The binder covered a patch of the co-chaperonin GroES where short strands met loops, a surface rich in glutamates and lysines with a phenylalanine among them. The binder was an antibody Fv.

Target sequence: MAIRFEPLHNMVLIQPQEKQDMSKGGIIIPDAAQEKSQEGLIVAVGPGRLDKDGKREVMSIKVGDKVLFPKFGGVELKSGGIEYIIMPESQIMAKIVG

Starting design: VH: QVQLQESGPGLVAPSQSLSITCTVSGFSLTSYTVNWVRQPPGKGLEWLGMILFLGATEYNSALKSRLSISKDNSKSQVFLKMNSLHTDDTARYYCARSVQDAMGYWGQGTTVTVSS VL: DIVLTQSPASLSASVGETVTITCRASGNIKKDLAWYQQKQGKSPQLLVYYASNLFDGVPSRFSGSGSGTQYSLKINSLQPDDFGSYYCQHDKKPPLTFGGGTKLEIK

Computed backbone of the complex, before any changes:
Amino acid sequence: MAIRFEPLHNMVLIQPQEKQDMSKGGIIIPDAAQEKSQEGLIVAVGPGRLDKDGKREVMSIKVGDKVLFPKFGGVELKSGGIEYIIMPESQIMAKIVG
Amino acid sequence: QVQLQESGPGLVAPSQSLSITCTVSGFSLTSYTVNWVRQPPGKGLEWLGMILFLGATEYNSALKSRLSISKDNSKSQVFLKMNSLHTDDTARYYCARSVQDAMGYWGQGTTVTVSS
Amino acid sequence: DIVLTQSPASLSASVGETVTITCRASGNIKKDLAWYQQKQGKSPQLLVYYASNLFDGVPSRFSGSGSGTQYSLKINSLQPDDFGSYYCQHDKKPPLTFGGGTKLEIK
Repeated sequence: MAIRFEPLHNMVLIQPQEKQDMSKGGIIIPDAAQEKSQEGLIVAVGPGRLDKDGKREVMSIKVGDKVLFPKFGGVELKSGGIEYIIMPESQIMAKIVG
Repeated sequence: QVQLQESGPGLVAPSQSLSITCTVSGFSLTSYTVNWVRQPPGKGLEWLGMILFLGATEYNSALKSRLSISKDNSKSQVFLKMNSLHTDDTARYYCARSVQDAMGYWGQGTTVTVSS
Repeated sequence: DIVLTQSPASLSASVGETVTITCRASGNIKKDLAWYQQKQGKSPQLLVYYASNLFDGVPSRFSGSGSGTQYSLKINSLQPDDFGSYYCQHDKKPPLTFGGGTKLEIK
């Protein structure tokens, strides 16, 4: 049985997406302002950080969201040959929509 | 046009500190990561560190205790400081702007000699 | 730290020959690898990013390939301007180390 990771607090679990190979006619990725960033898929989301009143803060990121995140942020995790990154939601730069 | 220009002291005594300024033009430091790389005479390239566009820094693990990278976005300048110099720190020092997560634009470099 | 081992360290070849330089990583770098050319007395210049994408202005006789821990730079039909040193560098995780370099000399 493969180990699964459940993020705690405000943490999110991301599966990074491979960059497009330009030699195969891929989409040109803009390099300004988003350099050293990476796209990924949210595969798990923590319950939210407890506030001073003991109430869970609402998470803005949900499972299935495609996000832009810092390439060198977070902590690498591995299970079943798959690489993941776990980081606080606050380090996510953007949801990718459309 | 994208340009980077390093300016350093030339000759520095051992145990002193090195300060190099990278002055950039043709792009904004708020939008791009800048790397520092050095090359001792007759030897290969050594990555020193980088400052990401939002200001976070990463350093060569072997040199981390002696290195500091900072920038002034309004002056279009990136700064490298290295403390406790040794003669092995003699090298040509480059700054380079990232493009597609690689170093696509390089300065001409500045030579620093550490000698008494 | 991820270590990049380049081979050969030096290489002699004639104009018109095809050469291949290799770069082996101590861990899986998932194509986060770049190749640089440095001519004597000049700054390095980017040739290839993400293992196989040619940087703008680089002649098509250069090509990069590889995945995982094994990567190569191939130079078809060497020109006089191609002699110099070649370096790989990874961008998988800091420190963003270079390989030891390959000096390509005219035979």

All structures and binding outcomes here came from computation, with nothing measured by experiment. H: and L: mark the binder's heavy and light chains, each numbered sequentially, and residues without a prefix belong to GroES. The baseline was the best design so far, initially the starting Fv, which could not be placed reliably on the target.

## Trial 1: L:D32A

The first swap removed a carboxylate from CDR-L1. The result was a predicted loss. Neither design had a dependable pose, so contacts could not explain it.

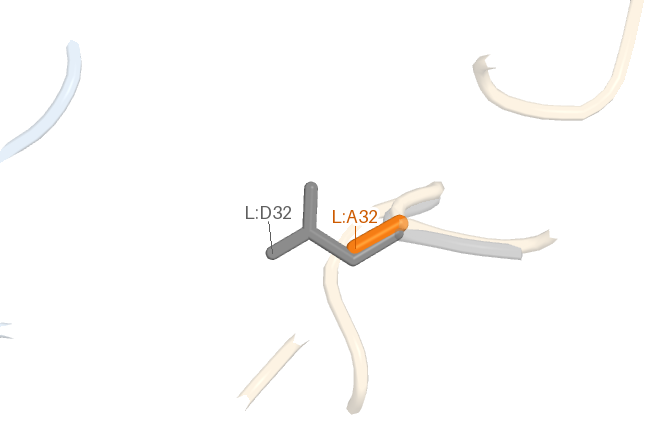
L:D32A, with the old binder laid onto the new pose, the old side chain gray and the new orange; target residues, blue in close-ups, were too distant to draw. Here and below, any dashes link polar atoms that lie close in one sampled model; the description keeps to bonds found in a majority of the models.

## Trial 2: L:K30G

L:K30G stripped the side chain from a CDR-L1 lysine whose partners were unknown. This too gave a predicted loss, and the placement remained uncertain.

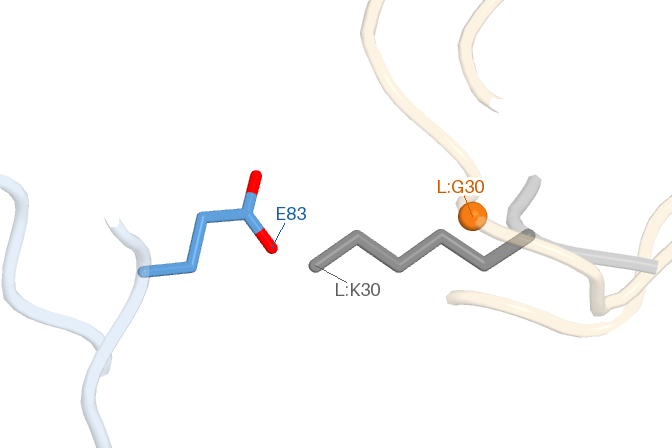
L:K30G beside target E83.

## Trial 3: Three heavy-chain loops

H:Y32F removed a hydroxyl in CDR-H1, H:F53Y added one in CDR-H2, and H:D101K reversed a charge in CDR-H3. Together they brought a predicted loss, with no reliable structure to suggest why.

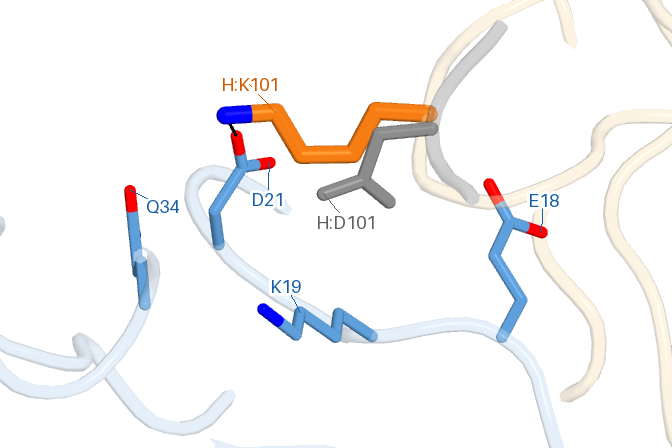
H:D101K with target E18, K19, D21 and Q34, the old binder laid onto the new pose.

## Trial 4: H:S31N and L:L96Y

These swaps put an amide in CDR-H1 and an aromatic ring in CDR-L3. A predicted loss left the starting design as the baseline, its pose still unresolved.

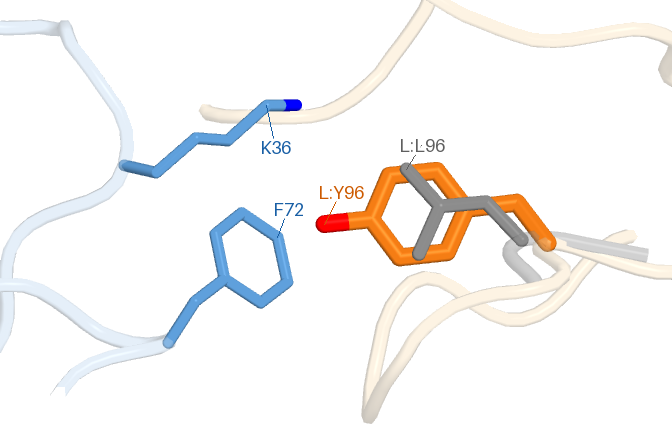
L:L96Y near target K36 and F72.

## Trial 5: H:Y32L

H:Y32L exchanged the CDR-H1 tyrosine for a smaller, aliphatic residue. It produced a large predicted gain and became the baseline. The Fv now had a defined pose, although the leucine made no consistent contact with GroES. Its benefit may have been indirect, perhaps through removal of an obstructing ring.

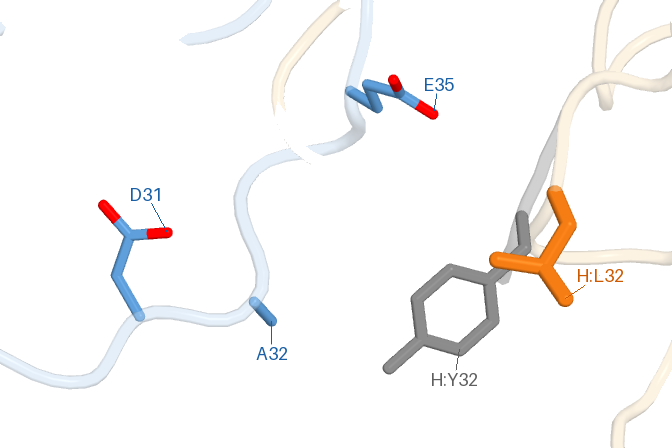
H:Y32L with target D31, A32 and E35.

## Trial 6: H:D101Y

Tyrosine replaced a CDR-H3 aspartate that had formed salt bridges with K19 and K71. The aspartate had also rested against K36, hydrogen-bonded to that residue's backbone, and bonded through its own backbone to the like-charged E35.

The predicted loss was large, and the pose became uncertain. A bulky neutral ring probably could not substitute for a compact acid among lysines.

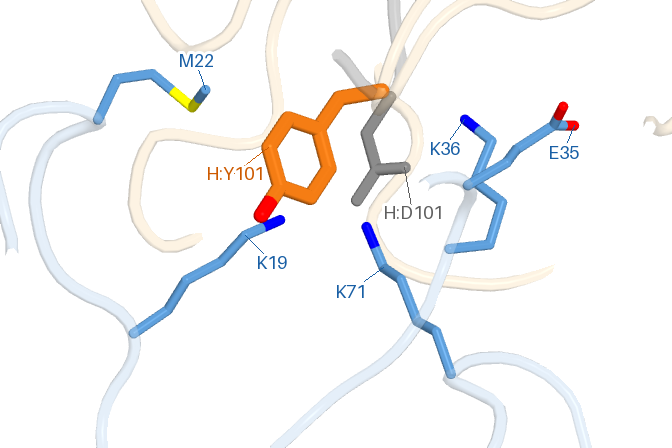
H:D101Y among target K19, M22, E35, K36 and K71.

## Trial 7: H:A102T and L:K30I

H:A102T enlarged a CDR-H3 residue that had grazed E35, while L:K30I removed a salt bridge to E83. A large predicted loss followed, leaving no trustworthy pose. Either the missing charge pair or crowding beside H:D101 could have been responsible.

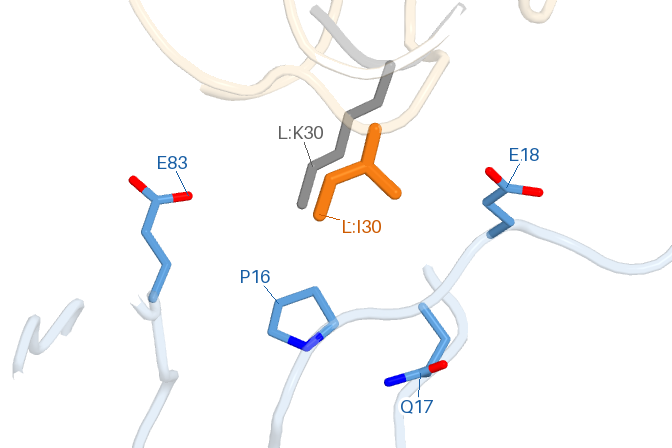
L:K30I with target P16, Q17, E18 and E83.

## Trial 8: Around K36 and F72

H:T33A shortened a CDR-H1 residue lying against K36. H:E58F in CDR-H2 and L:P94T in CDR-L3 replaced residues that had, respectively, brushed and pressed against F72. The set came out as a predicted loss.

Both H:F58 and L:T94 packed against F72, and H:L32 reached E35, but H:A33 only skimmed E35 and K36. Weaker packing at K36 or the loss of proline's rigidity may have outweighed the added contacts.

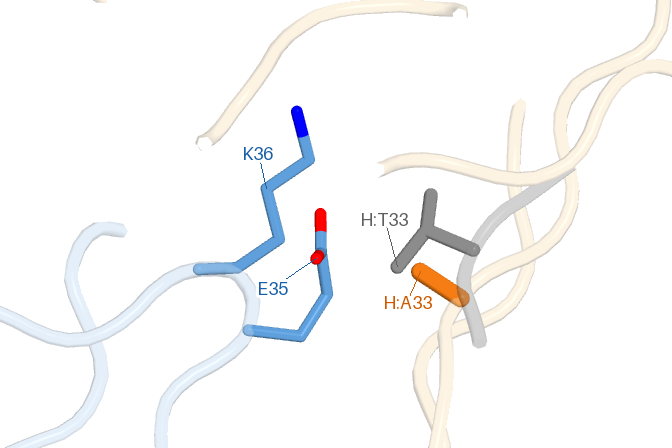
H:T33A beside target E35 and K36.

## Trial 9: CDR-H3 and CDR-L2

H:S98N enlarged a serine resting on E35, H:D101N neutralized the aspartate bridging K19 and K71, and L:Y50P replaced a tyrosine that had leaned on K19 and bonded to its backbone. The outcome was a large predicted loss, with no reliable placement. Losing the acid was a plausible cause, as in trial 6, though crowding or a proline-distorted loop could also have contributed.

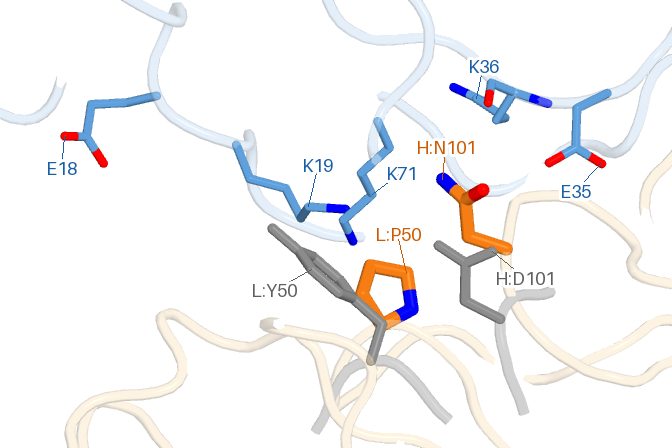
H:D101N and L:Y50P with target E18, K19, E35, K36 and K71.

## Trial 10: H:L52K and L:K31L

H:L52K put a charge where a CDR-H2 leucine had packed against K36, and L:K31L replaced a CDR-L1 lysine with no regular partner. The pair suffered a large predicted loss and no longer settled into a clear pose. Repulsion between the new lysine and K36 was one possible reason.

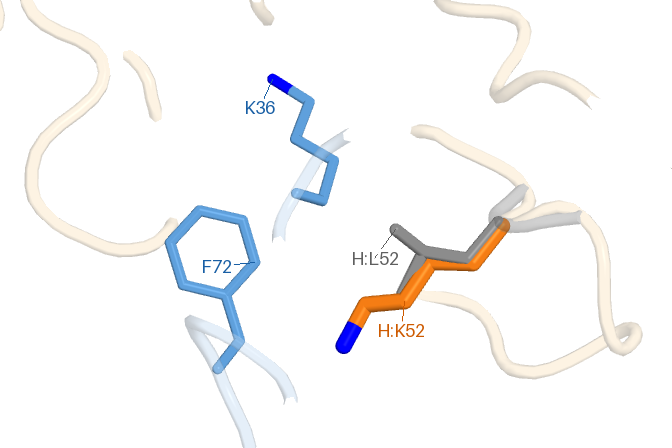
H:L52K near target K36 and F72, the variant laid onto the earlier design's pose.

## Trial 11: CDR-L1 and CDR-H2

L:K30Y and L:D32Y replaced residues salt-bridged to E83 and K71, respectively, while H:L54G removed a side chain with no lasting target contact. This yielded a predicted gain, and all three swaps entered the baseline.

L:Y30 lay across P16, Q17, E18 and E83 and hydrogen-bonded to E83. L:Y32 packed against K19, Q38 and K71 and bonded to the S37 backbone. Nearby, L:K31 met E18, while L:K92 and L:K93 formed salt bridges with E83 and E76. Broader light-chain contact seemed to outweigh CDR-H3's lost backbone bonds to E35 and packing on K36, though no swap was tested alone.

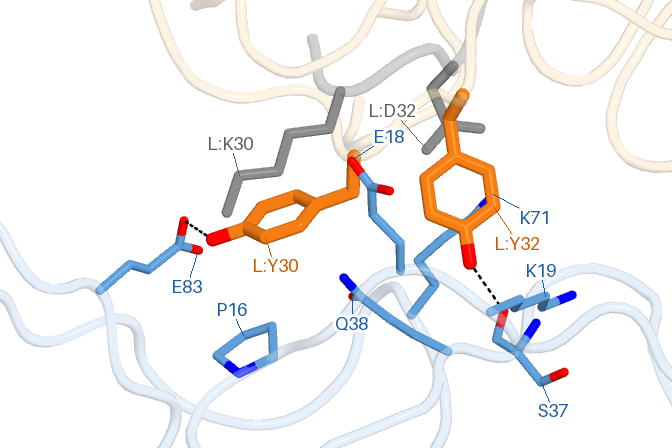
L:K30Y and L:D32Y with target P16, E18, K19, S37, Q38, K71 and E83.

## Trial 12: CDR-L2 and CDR-L3

L:Y50F changed the tyrosine bonded to the K19 backbone, and L:L96F enlarged a residue just touching K36 and F72. L:D91L removed an acid that had salt-bridged K36 and K71 and bonded to K71 through its own backbone.

The combination gave a large predicted loss and an unresolved pose. Leaving two lysines without their shared partner was a likely cost, but the three effects could not be separated.

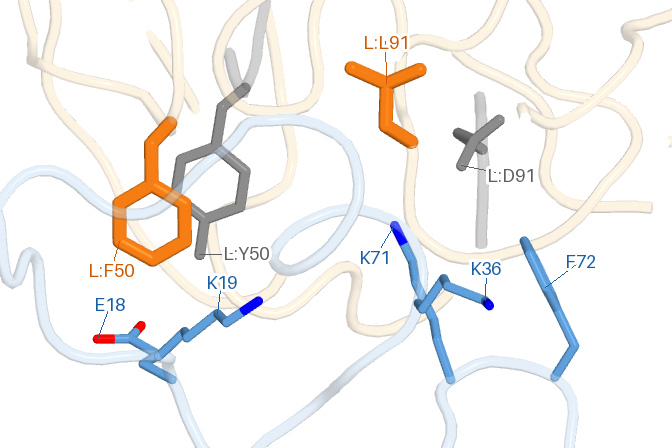
L:D91L and L:Y50F with target E18, K19, K36, K71 and F72.

## Trial 13: Both CDR3 loops

H:Q100R replaced a glutamine hydrogen-bonded to D31, alongside L:P94I at the F72 contact and L:L96F at the edge of K36 and F72. A large predicted loss resulted.

The arginine merely brushed E35, L:I94 stayed against F72, and L:F96 grazed K36. L:D91 lost its bridge to K36, and both CDR-L1 tyrosines lost a contact, suggesting that added bulk had shifted the fit.

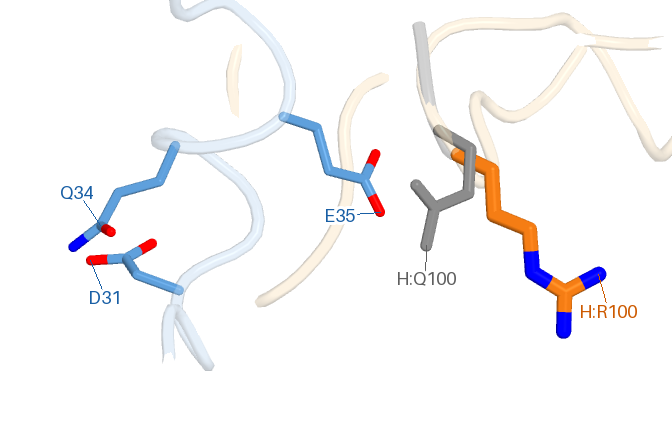
H:Q100R with target D31, Q34 and E35.

## Trial 14: H:V99I and L:Y32D

H:V99I extended a side chain in faint contact with D31 and E35. L:Y32D restored aspartate where tyrosine had touched K19, S37, Q38 and K71. Predicted binding was essentially unchanged, and the baseline stood.

The isoleucine remained peripheral, L:D32 regained its K71 bridge, and H:D101 again packed against K36. Unless the isoleucine masked a difference, the salt bridge apparently served about as well as the tyrosine's contacts.

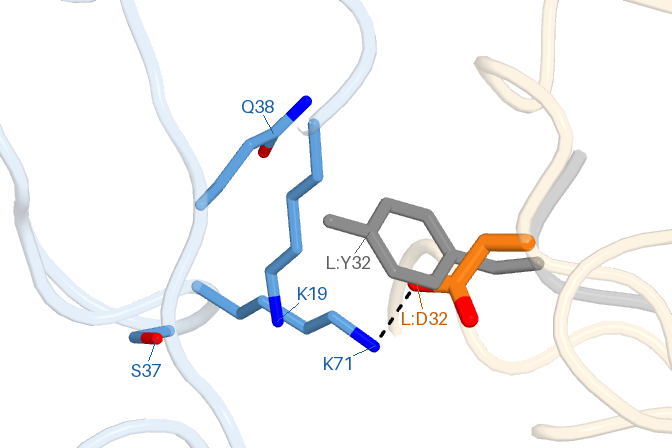
L:Y32D with target K19, S37, Q38 and K71.

## Trial 15: L:D91H

Histidine replaced the CDR-L3 aspartate shared by K36 and K71. This single swap caused a large predicted loss, and the Fv could no longer be placed with confidence. Being larger and mostly neutral, histidine probably could not hold the two lysines, a reading consistent with trial 12.

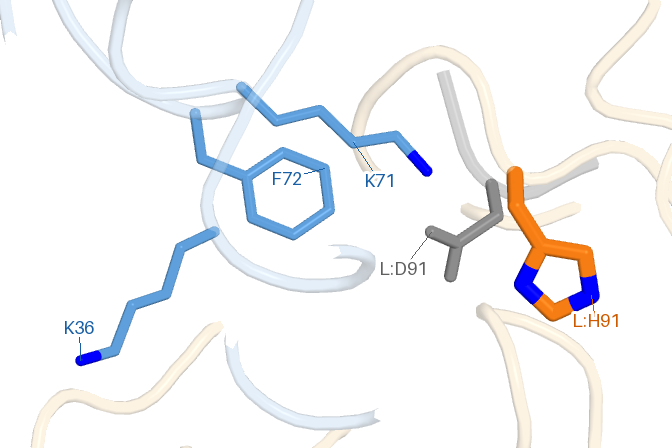
L:D91H beside target K36, K71 and F72.

## Trial 16: H:S98T

H:S98T added a methyl group to a CDR-H3 serine that had lightly touched E35 and K36. The predicted loss was large. Threonine only grazed K36, and although framework residue L:G68 gained a backbone bond to E18, H:D101 lost its bond to the K36 backbone. The loop may have had little room here, which would also fit the asparagine in trial 9.

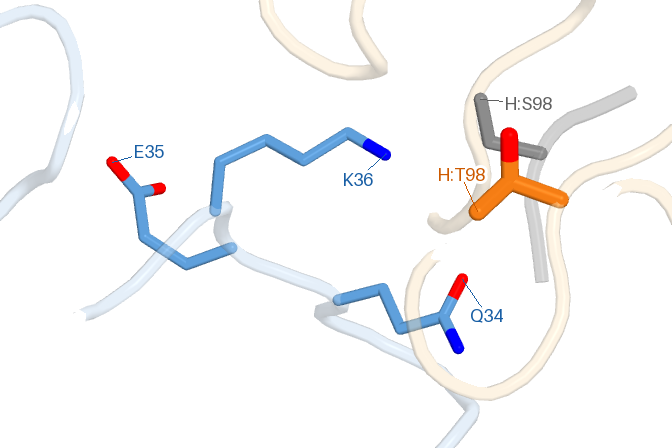
H:S98T with target Q34, E35 and K36.

## Trial 17: L:Y32F and L:Y50T

L:Y32F took the hydroxyl from the ring bonded to the S37 backbone, and L:Y50T shortened the residue bonded to the K19 backbone. The pair delivered a predicted gain, and both were carried forward.

L:F32 still packed against Q38 and K71, while L:T50 had no persistent contact. The backbones of H:D101 and L:G68 gained bonds to E35 and E18, respectively. Smaller side chains may have let the Fv seat better, though neither swap could be credited alone.

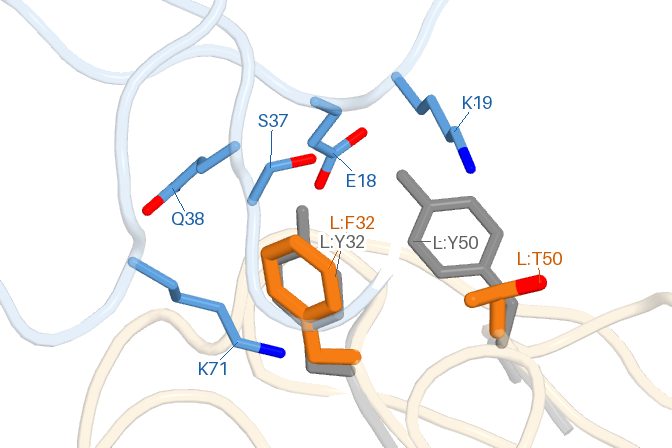
L:Y32F and L:Y50T with target E18, K19, S37, Q38 and K71.

## Trial 18: H:F53Q and L:F32Y

H:F53Q replaced a CDR-H2 ring without a stable target partner, and L:F32Y returned the hydroxyl to the ring lying on Q38 and K71. This ended in a predicted loss.

The glutamine bonded to the A33 backbone and the tyrosine added packing on K19. Other contacts formed too, but H:D101 lost its hydrogen bonds to E35 and K36, and H:L52 left F72. Those central contacts perhaps mattered more than the additions.

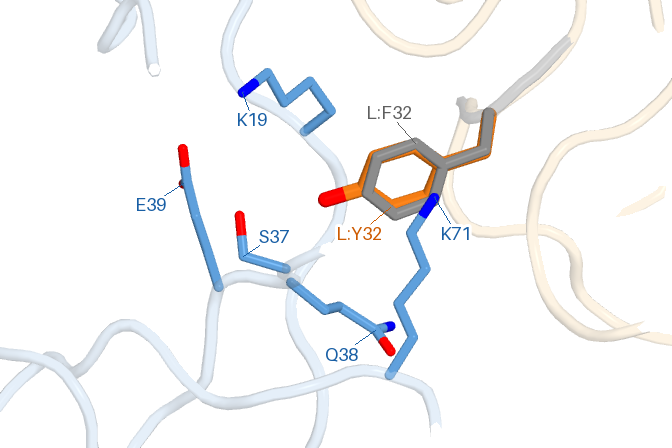
L:F32Y with target K19, S37, Q38, E39 and K71, the old binder laid onto the new pose.

## What the predictions favored

The best design came from trial 17 and carried H:Y32L, H:L54G, L:K30Y, L:D32F and L:Y50T. It showed a large predicted gain over the start, with an interface modelled at moderate confidence.

Final design: VH: QVQLQESGPGLVAPSQSLSITCTVSGFSLTSLTVNWVRQPPGKGLEWLGMILFGGATEYNSALKSRLSISKDNSKSQVFLKMNSLHTDDTARYYCARSVQDAMGYWGQGTTVTVSS VL: DIVLTQSPASLSASVGETVTITCRASGNIYKFLAWYQQKQGKSPQLLVYTASNLFDGVPSRFSGSGSGTQYSLKINSLQPDDFGSYYCQHDKKPPLTFGGGTKLEIK

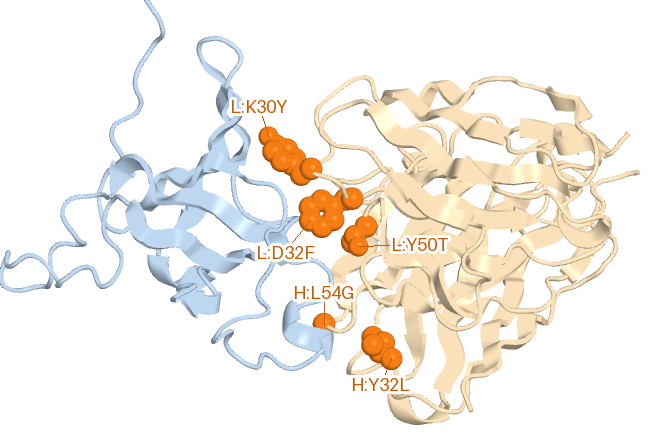
The final complex, with GroES pale blue, the binder pale orange and side chains differing from the start as orange spheres.

The predictions favored compact acids facing the target's lysines: L:D91 at K36 and K71, and H:D101 at K71 and the K36 backbone. A single swap at either position brought a large predicted loss. Around them, L:K31, L:K92 and L:K93 paired with E18, E83 and E76, although these bridges were never tested individually.

The preferred design also laid L:Y30 over P16 to E18 and E83, set L:F32 against Q38 and K71, and rested H:T33 on K36. Nonpolar H:M50, H:L52, L:P94 and L:L96 surrounded F72.

Residues with little direct contact mattered as well, since H:L32 was strongly favored over tyrosine and H:S98 over threonine. The predictions argued against replacing either central acid or enlarging H:S98. More tentatively, they disfavored a positive charge beside K36, and new contacts gained at the expense of those around E35 and K36.